# Editing a minibinder against a VanZ-like protein

The target is a VanZ-like domain-containing protein from an Acidobacteriota bacterium.

Target sequence: MSLRSAVRYWLPPILWAGFIFAASTNAFSSVHTAPWMARILMAIFGHSLPQSQFETVHFSIRKLGHLTEYGILGALFFRAFRGDEKRRWDWRWSVSAVILAAIYAATDEWHQSFVPSREPSAWDALIDTIGAAFAQVLFFRR

Starting binder sequence: MSLPTLYIQIMQDLYEIGALFLVLQAVKDDPEKAKKVEKKIKKKEKELKKKVKEFVKQFKEIIDQ

Backbone model:
């Protein structure tokens, strides 16, 4: 594999994995996000949100973010495993992509166990893996 | 606009729409206020749809290269 091919296919998923890691470690915590959002809504509508309902919205959006982030990662891994191949789809590329995304999700959960404000969850790793698996539909049907 | 920036904007729009739905529940007994909130939700949903379409377009360009 040439350097040009390695950069073309493997740099995008590595950068996106870096984005996922950065998002998991700091400024996007629920504590920091919720207060600024509540202030914007108070300023716009003159009305504060019940904290428990807002936390439910935040939790739901965070899970959607996990699905989307790892769906994108899974698709980028598939593209990287396929490389310059003429075929559009091969089950081995999809399985490899999902496994690699699942390994990354597990390492991200392991890393989170060292963050005082975060709790590791096997459910999050499962959701991430499902996101990566679902993204494989993009290639199977085409 | 870059894919990470567009993704962040999409997530911010989702938070705003979710918050608007909670406001709608709080003012549901006032028809005039409820109508104003529903109009804002509809406007934000249209803006979000455009951003999602652009994100999908740019992402497809990447995965097809």
């Amino acid at each position: 594999m040439s350097l040009r091919s390695a950069v073309r296919y493997w740099l995008p998923p590595i950068l996106w994995a870096g984005f996922i890691f950065a998002a998991s470690t700091n400024a996007f915590s629920s504590v920091h996000t919720a207060p600024w959002m509540a202030r914007i809504l108070m300023a716009i509508f003159g009305h504060s949100l019940p904290q428990s309902q807002f936390e439910t919205v935040h939790f739901s959006i965070r899970k959607l973010g996990h699905l989307t982030e790892y769906g994108i990662l899974g698709a980028l891994f598939f593209r990287a495993f396929r490389g310059d191949e003429k075929r559009r789809w091969d089950w081995r590329w999809s399985v490899s992509a999902v496994i690699l995304a699942a390994i990354y999700a597990a390492t991200d959960e392991w890393h989170q166990s060292f963050v005082p404000s975060r709790e590791p969850s096997a459910w999050d790793a499962l959701i991430d893996t499902i996101g990566a698996a679902f993204a494989q539909v993009l290639f199977f049907r085409r | 606009m870059s894919l990470p920036t567009l993704y962040i904007q999409i997530m911010q729009d989702l938070y705003e729409i979710g918050a608007l739905f909670l406001v709608l529940q709080a003012v549901k007994d006032d028809p005039e206020k409820a109508k104003k909130v529903e109009k804002k939700i509809k406007k934000k949903e249209k803006e979000l749809k455009k951003k999602v379409k652009e994100f999908v377009k740019q992402f497809k360009e990447i995965i097809d290269q």

All structures and binding effects described here are computed; none is measured.

## Round 1

The first edits to the binder are Y7H, V23L and K40M. Tyr7 lies against target Trp16, Phe19 and Thr68 and hydrogen-bonds to Glu69 and the Gly65 backbone. Binder Val23 contacts target Phe45, which Lys40 only grazes.

Computed binding goes up, and this variant becomes the working design. His7 keeps the Glu69 bond, while Leu23 and Met40 both meet Phe45. Better nonpolar coverage of that ring may help, although no edit is isolated.

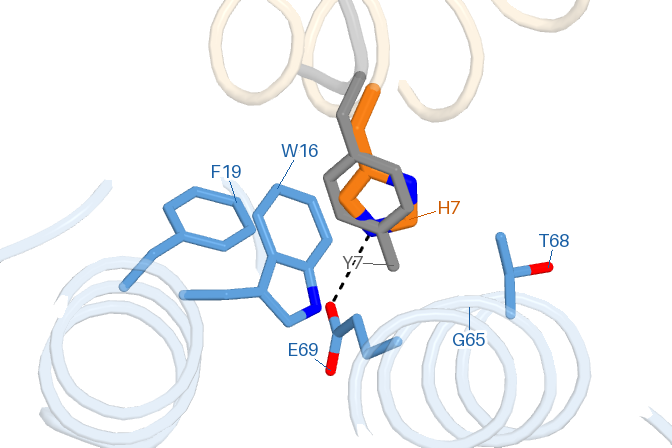
Y7H near target Trp16, Phe19 and Glu69, with the old side chain gray, the new one orange and target residues blue. Throughout, dashed lines are the polar contacts of just the one model drawn; a bond that most other predictions lack is treated as absent in the text.

## Round 2

H7Q, E16K and F59L alter the histidine bonded to target Glu69, a glutamate touching target Met37, and a ring against target Ile72 and Ala75.

Predicted affinity is far lower, and no reliable binding pose emerges. Glutamine may be a poor substitute for the histidine ring, or the charge reversal at position 16 may be costly.

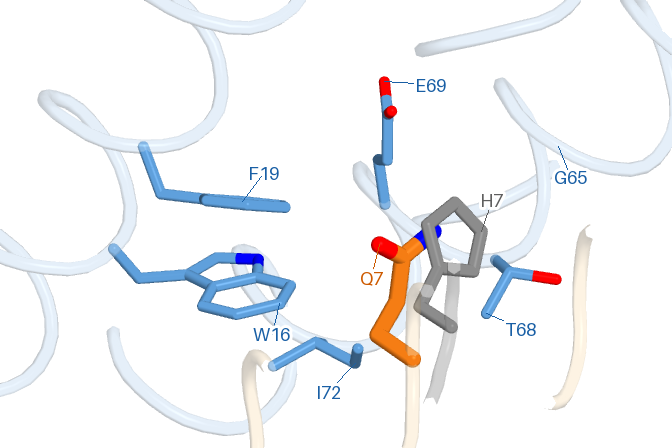
H7Q with target Phe19, Gly65, Thr68 and Glu69.

## Round 3

This round combines Q12Y, E16D and D64Y. Binder Gln12 brushes target Thr33, Glu16 touches target Met37, and Asp64 has no steady partner.

The set is predicted to diminish binding and is dropped. Tyr12 gains a hydrogen bond to the target's Ala27 backbone and Asp16 still reaches Met37, so the contacts do not explain the decline.

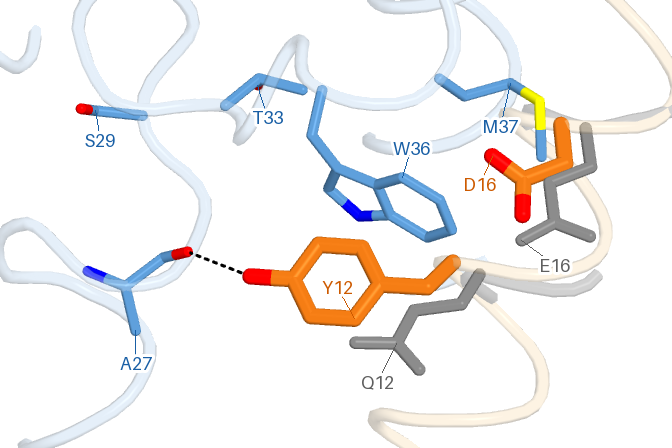
Q12Y and E16D with target Ala27, Thr33 and Met37.

## Round 4

P4L replaces a proline resting on target Trp16 and Phe19, and L23M replaces a leucine touching target Phe45.

By the model, the variant is much less likely to bind, and its placement is uncertain. Compact, rigid proline may suit the start of the binder's first helix, but its role cannot be separated from that of Leu23.

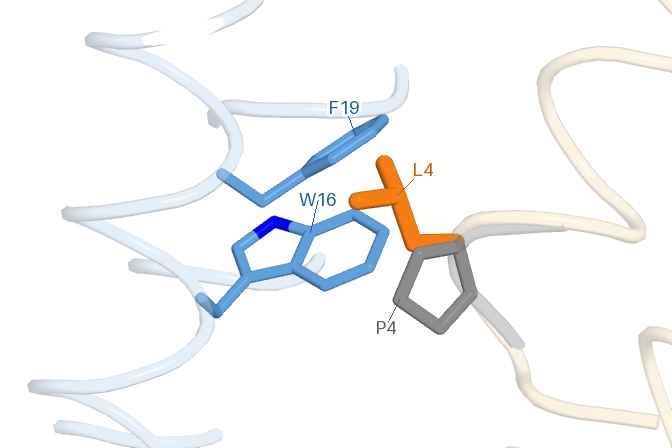
P4L overlaid on the working design's pose, beside target Trp16 and Phe19.

## Round 5

Next come Y15E and A26Q. Binder Tyr15 contacts target Ala34 and Ile61 and hydrogen-bonds to His58, while Ala26 touches target His47.

Computed binding goes up sharply, and both edits are carried forward. Glu15 retains the His58 bond and the Ile61 contact, and Gln26 meets target Pro50. A carboxylate may partner His58 better than a bulky phenol does, though Gln26 could also contribute.

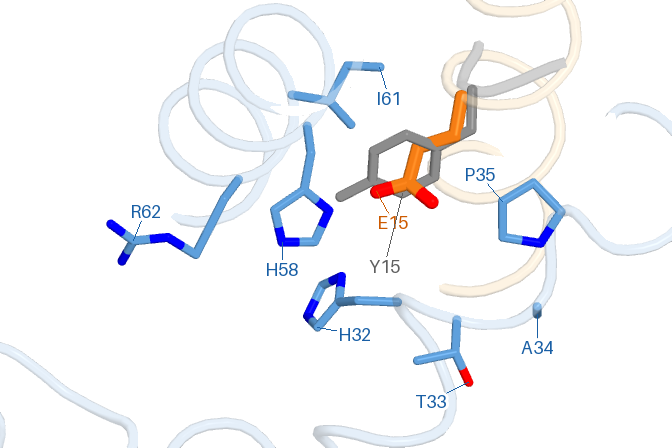
Y15E with target Ala34, His58, Ile61 and Arg62.

## Round 6

The edits are Q26E, K51H and I63L. Binder Gln26 touches target Pro50, Lys51 has no steady contact, and Ile63 sits against target Ala75 and Arg79.

Predicted affinity is essentially unchanged, so the working design stands. Glu26 keeps Pro50, His51 remains unengaged, and Leu63 meets target Ala75, Phe139 and Phe140. Similarly sized replacements seem to do similar work at the two contact positions.

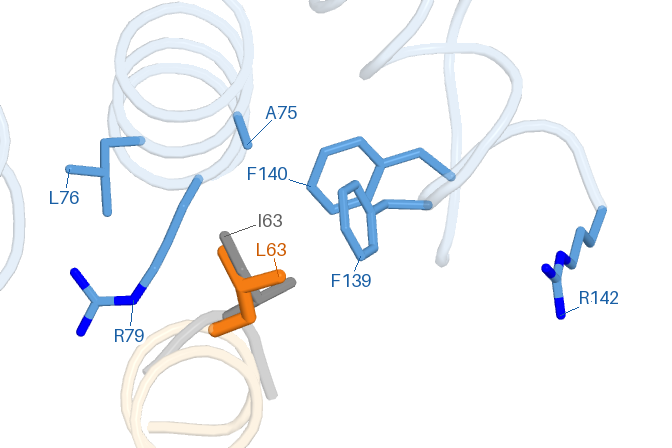
I63L with target Ala75, Arg79, Phe139 and Phe140.

## Round 7

T5A changes a threonine with no lasting target contact, and I63K changes the isoleucine beside target Ala75 and Arg79.

The pair is expected to reduce affinity greatly and yields no dependable pose. Lys63 is the likelier cause, since it would bring positive charge to a largely nonpolar patch bordered by arginine.

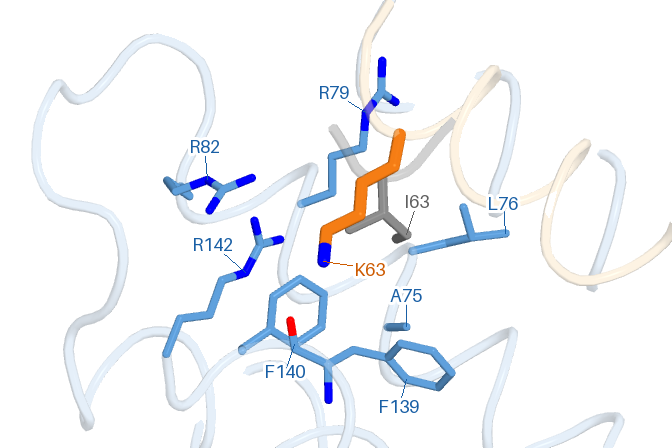
I63K overlaid on the working design's pose, near target Ala75, Arg79 and Phe139.

## Round 8

D29G, K60L and Q65N are tried together. Binder Asp29 and Lys60 lack steady partners, and Gln65 only skims target Arg8 and Arg79.

The edits are predicted to boost binding, and all three enter the working design. Leu60 contacts target Arg142, Asn65 makes a backbone hydrogen bond with Arg8, and Gly29 stays unengaged. Binder Phe59 and Ile63 also reach target Leu138, suggesting that the binder's C-terminal end is better seated.

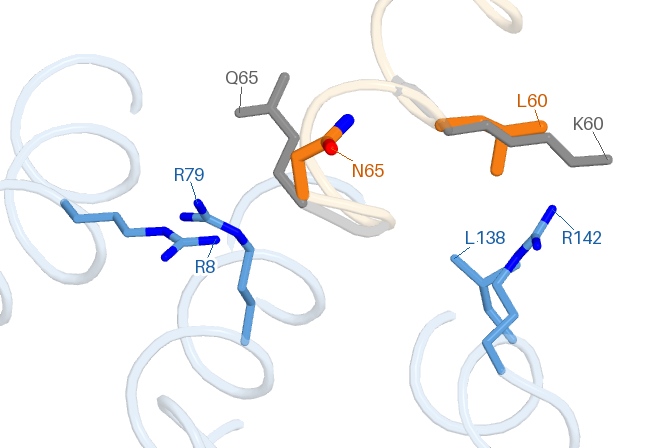
Q65N and K60L with target Arg8, Arg79, Leu138 and Arg142.

## Round 9

E15Y restores the original tyrosine, alongside E16V and K33I. Binder Glu15 bonds to target His58, Glu16 now hydrogen-bonds to the backbone of target Met37 and Ala38, and Lys33 lies on target Phe45.

Computed binding goes down. Tyr15 keeps the His58 bond and touches more of the target, but Val16 cannot make the backbone bonds and Ile33 scarcely reaches Phe45. The lost bonds plausibly outweigh the added surface.

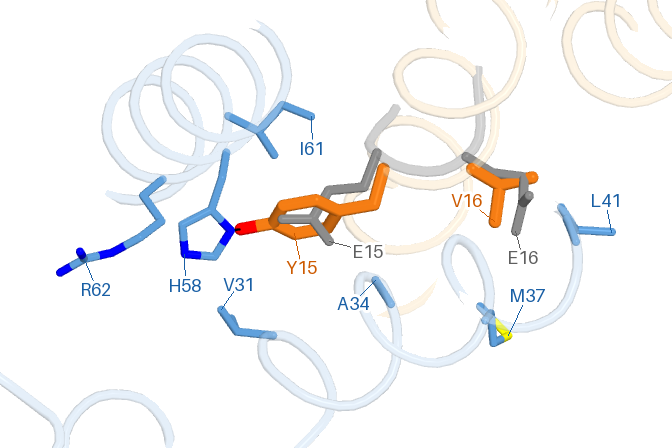
E15Y and E16V with target Val31, Ala34, Met37 and His58.

## Round 10

L3I changes a leucine against target Trp16. E16D shortens the glutamate that touches target Pro35 and bonds to the Met37 and Ala38 backbone.

Predicted affinity is lower. Ile3 still meets Trp16, whereas Asp16 loses all steady target contact. Aspartate has the same charge but one methylene fewer, so reach probably matters here.

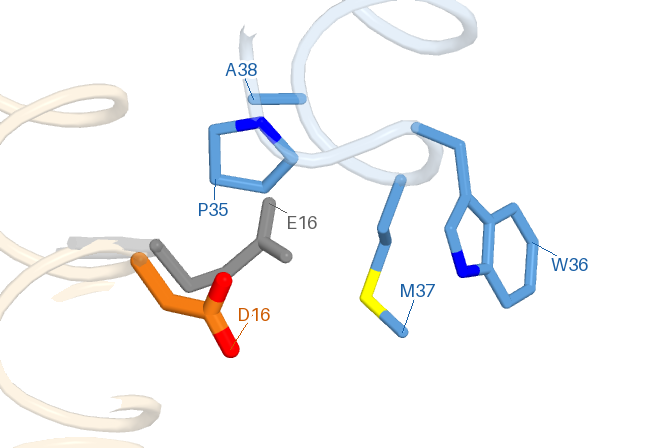
E16D with target Pro35, Met37 and Ala38.

## Round 11

This variant carries E15I, A19M and Q26H. Binder Glu15 bonds to target His58, Ala19 sits against target Pro35 and Phe54, and Gln26 touches target His47 and bonds to the Ser48 backbone.

The model rates it less likely to bind. Ile15 touches His58 without bonding, His26 has no stable partner, and Met19 meets target Met37, Phe54 and His58. The new nonpolar contacts apparently do not repay the lost hydrogen bonds.

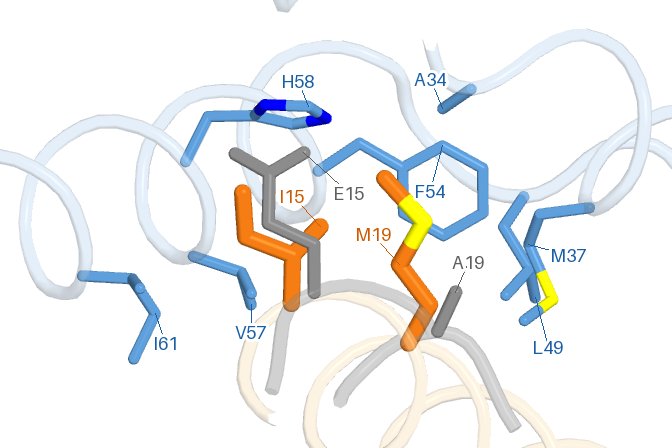
E15I and A19M with target Met37, Phe54, His58 and Ile61.

## Round 12

L14F, L20A and L23R replace leucines along the binder's first helix. Leu14 contacts target Ile61, Leu20 target Ala38, and Leu23 target Leu41, Met42 and Phe45.

Computed binding goes down steeply, with no trustworthy complex predicted. Burying arginine in the nonpolar cluster around position 23 is a likely penalty, though the size changes at 14 and 20 may add to it.

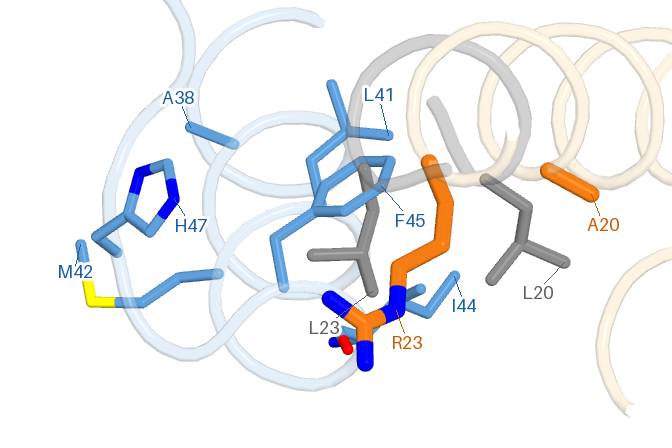
L23R and L20A with target Ala38, Leu41, Met42 and Phe45.

## Round 13

H7L, Q26N and I62M each alter a hydrogen-bonding binder residue. His7 pairs with target Glu69, Gln26 with the target's Ser48 backbone, and Ile62, through its backbone, with target Arg79.

Together they are expected to reduce affinity substantially. Leu7 contacts target Trp16, Phe19 and Thr68 but cannot bond to Glu69, and the shorter Asn26 loses Ser48. Met62 keeps its backbone bond, which points to positions 7 and 26 as the probable causes.

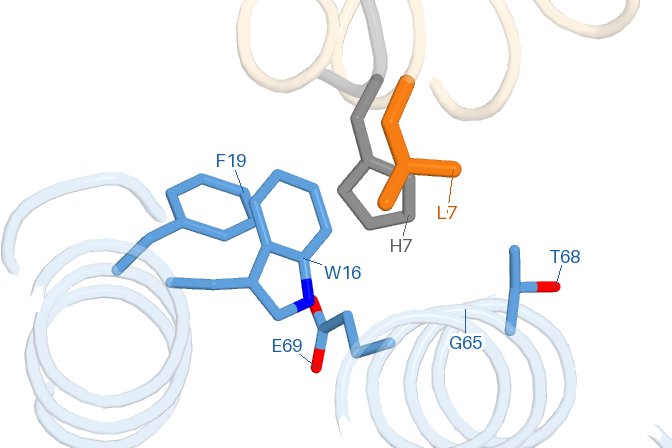
H7L with target Trp16, Phe19, Thr68 and Glu69.

## Round 14

L22M changes a leucine against target Pro50, Gln53 and Phe54, while D64E lengthens an aspartate that now forms a salt bridge with target Arg142.

Computed binding holds about level, and neither edit is kept. Met22 preserves the leucine's contacts and adds target Val57, and Glu64 maintains the bridge. Both sites appear to accept a longer side chain of similar chemistry.

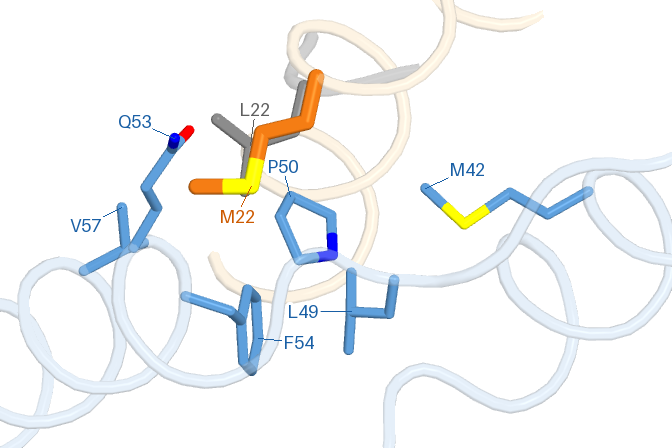
L22M with target Pro50, Gln53, Phe54 and Val57.

## Round 15

The edits are L23F, F59V and I63L. Binder Leu23 contacts target Leu41, Met42 and Phe45. Binder Phe59 and Ile63 together cover target Ile72, Ala75, Leu138 and Phe139.

Predicted affinity stays about the same, leaving the working design in place. Phe23 adds target His47, Val59 keeps only Ile72, and Leu63 keeps Ala75 and Phe139. These sites may tolerate varied nonpolar shapes, or gains and losses may cancel.

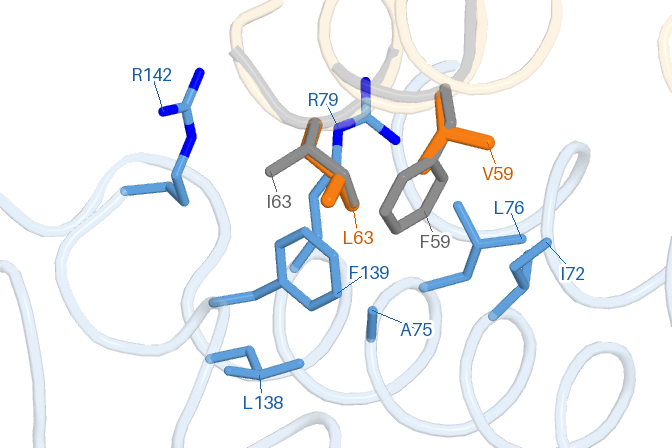
I63L and F59V with target Ile72, Ala75, Leu138 and Phe139.

## Round 16

L3H, Q25M and F55L come together. Binder Leu3 rests on target Trp16, Gln25 has no steady partner, and Phe55 contacts target Thr68 and Ile72.

The combination is predicted to diminish binding severely, and the binder cannot be placed reliably. A more polar residue beside Trp16, or removal of the ring at position 55, could be responsible.

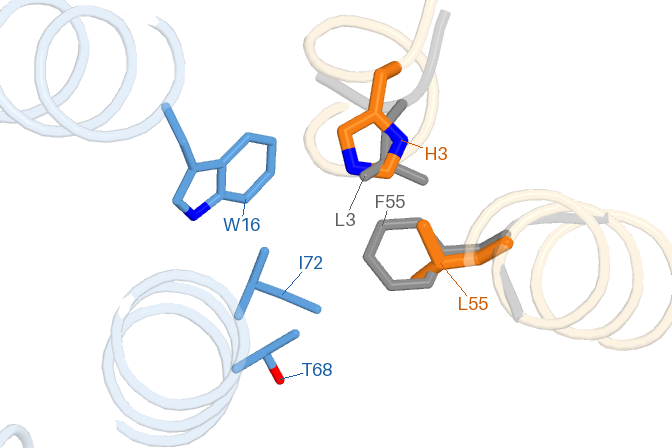
F55L and L3H overlaid on the working design's pose, with target Trp16, Thr68 and Ile72.

## Round 17

H7A is combined with K51H and I63K. Binder His7 bonds to target Glu69, Lys51 is unengaged, and Ile63 contacts target Ala75, Leu138 and Phe139.

Predicted affinity is much lower, with no convincing pose. Alanine cannot supply the Glu69 bond, and Lys63 also accompanies the large loss in round 7, so either may be at fault. K51H, tolerated in round 6, is a less likely cause.

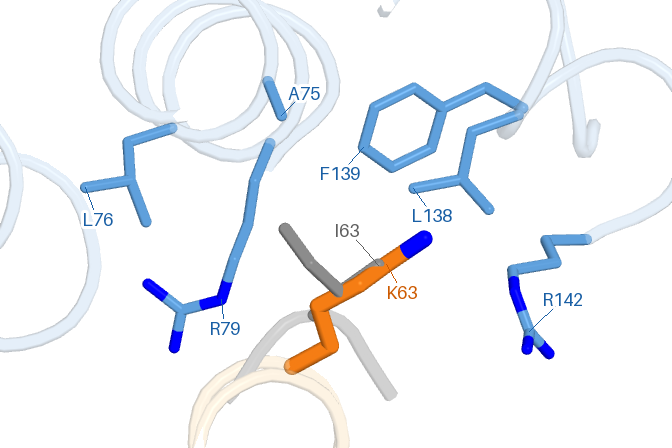
I63K overlaid on the working design's pose, near target Ala75, Arg79, Leu138 and Phe139.

## Round 18

This round makes E16S, F59R and D64E. Binder Glu16 bonds to the backbone of target Met37 and Ala38, Phe59 lies on target Ile72, Ala75 and Leu138, and Asp64 pairs with target Arg142.

The variant is far less likely to bind, by the model, and its pose is unresolved. Since D64E is tolerated in round 14, suspicion falls on serine's short reach and on arginine's charge against a nonpolar surface.

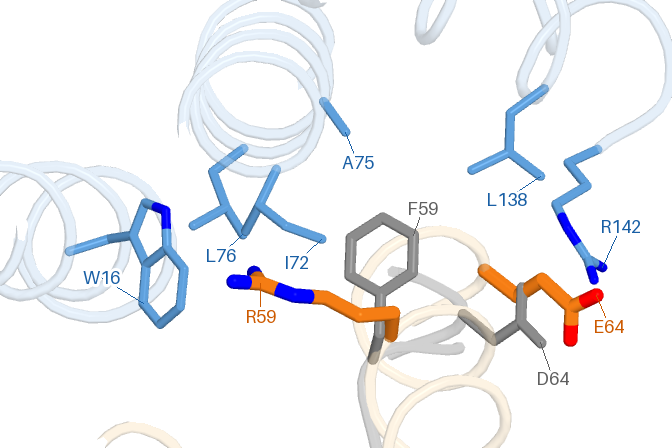
F59R and D64E overlaid on the working design's pose, with target Ile72, Ala75, Leu138 and Arg142.

## The final design and what the predictions favor

The best design is the one from round 8, with far higher predicted affinity than the start and a confidently modelled interface. It carries Y7H, Y15E, V23L, A26Q, D29G, K40M, K60L and Q65N.

Final binder sequence: MSLPTLHIQIMQDLEEIGALFLLLQQVKGDPEKAKKVEKMIKKKEKELKKKVKEFVKQFLEIIDN

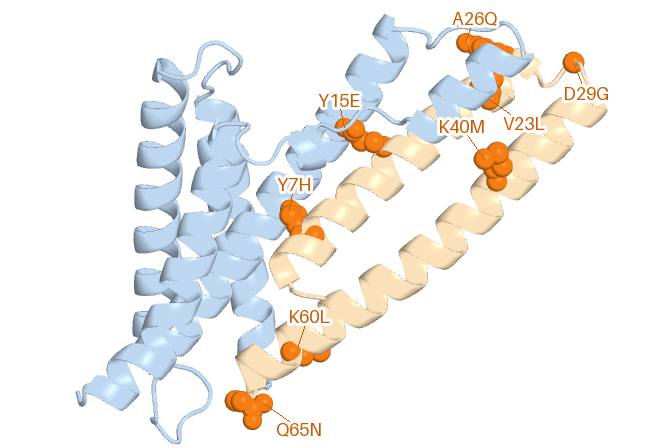
The final complex, with the target pale blue, the binder pale orange and side chains that differ from the start as orange spheres.

Because every round combines edits, preferences at single positions are inferences. Along the binder's first helix, the predictions favor polar side chains long enough to reach specific partners: His7 for target Glu69, Glu15 for target His58, Glu16 for the target backbone at Met37 and Ala38, and Gln26 for that at Ser48.

Around these bonds they favor nonpolar contact. Binder Leu3 and Pro4 cover target Trp16 and Phe19, and leucine or phenylalanine at 23 meets target Leu41, Met42 and Phe45. On the second helix, Phe55 and hydrophobic residues at 59 and 63 cover the target surface from Ile72 to Phe139, while an acidic residue at 64 pairs with target Arg142.

The predictions disfavor positive charge at binder positions 23, 59 and 63, shortening Glu16, and trading the hydrogen bonds at 7, 15 or 16 for nonpolar contact alone.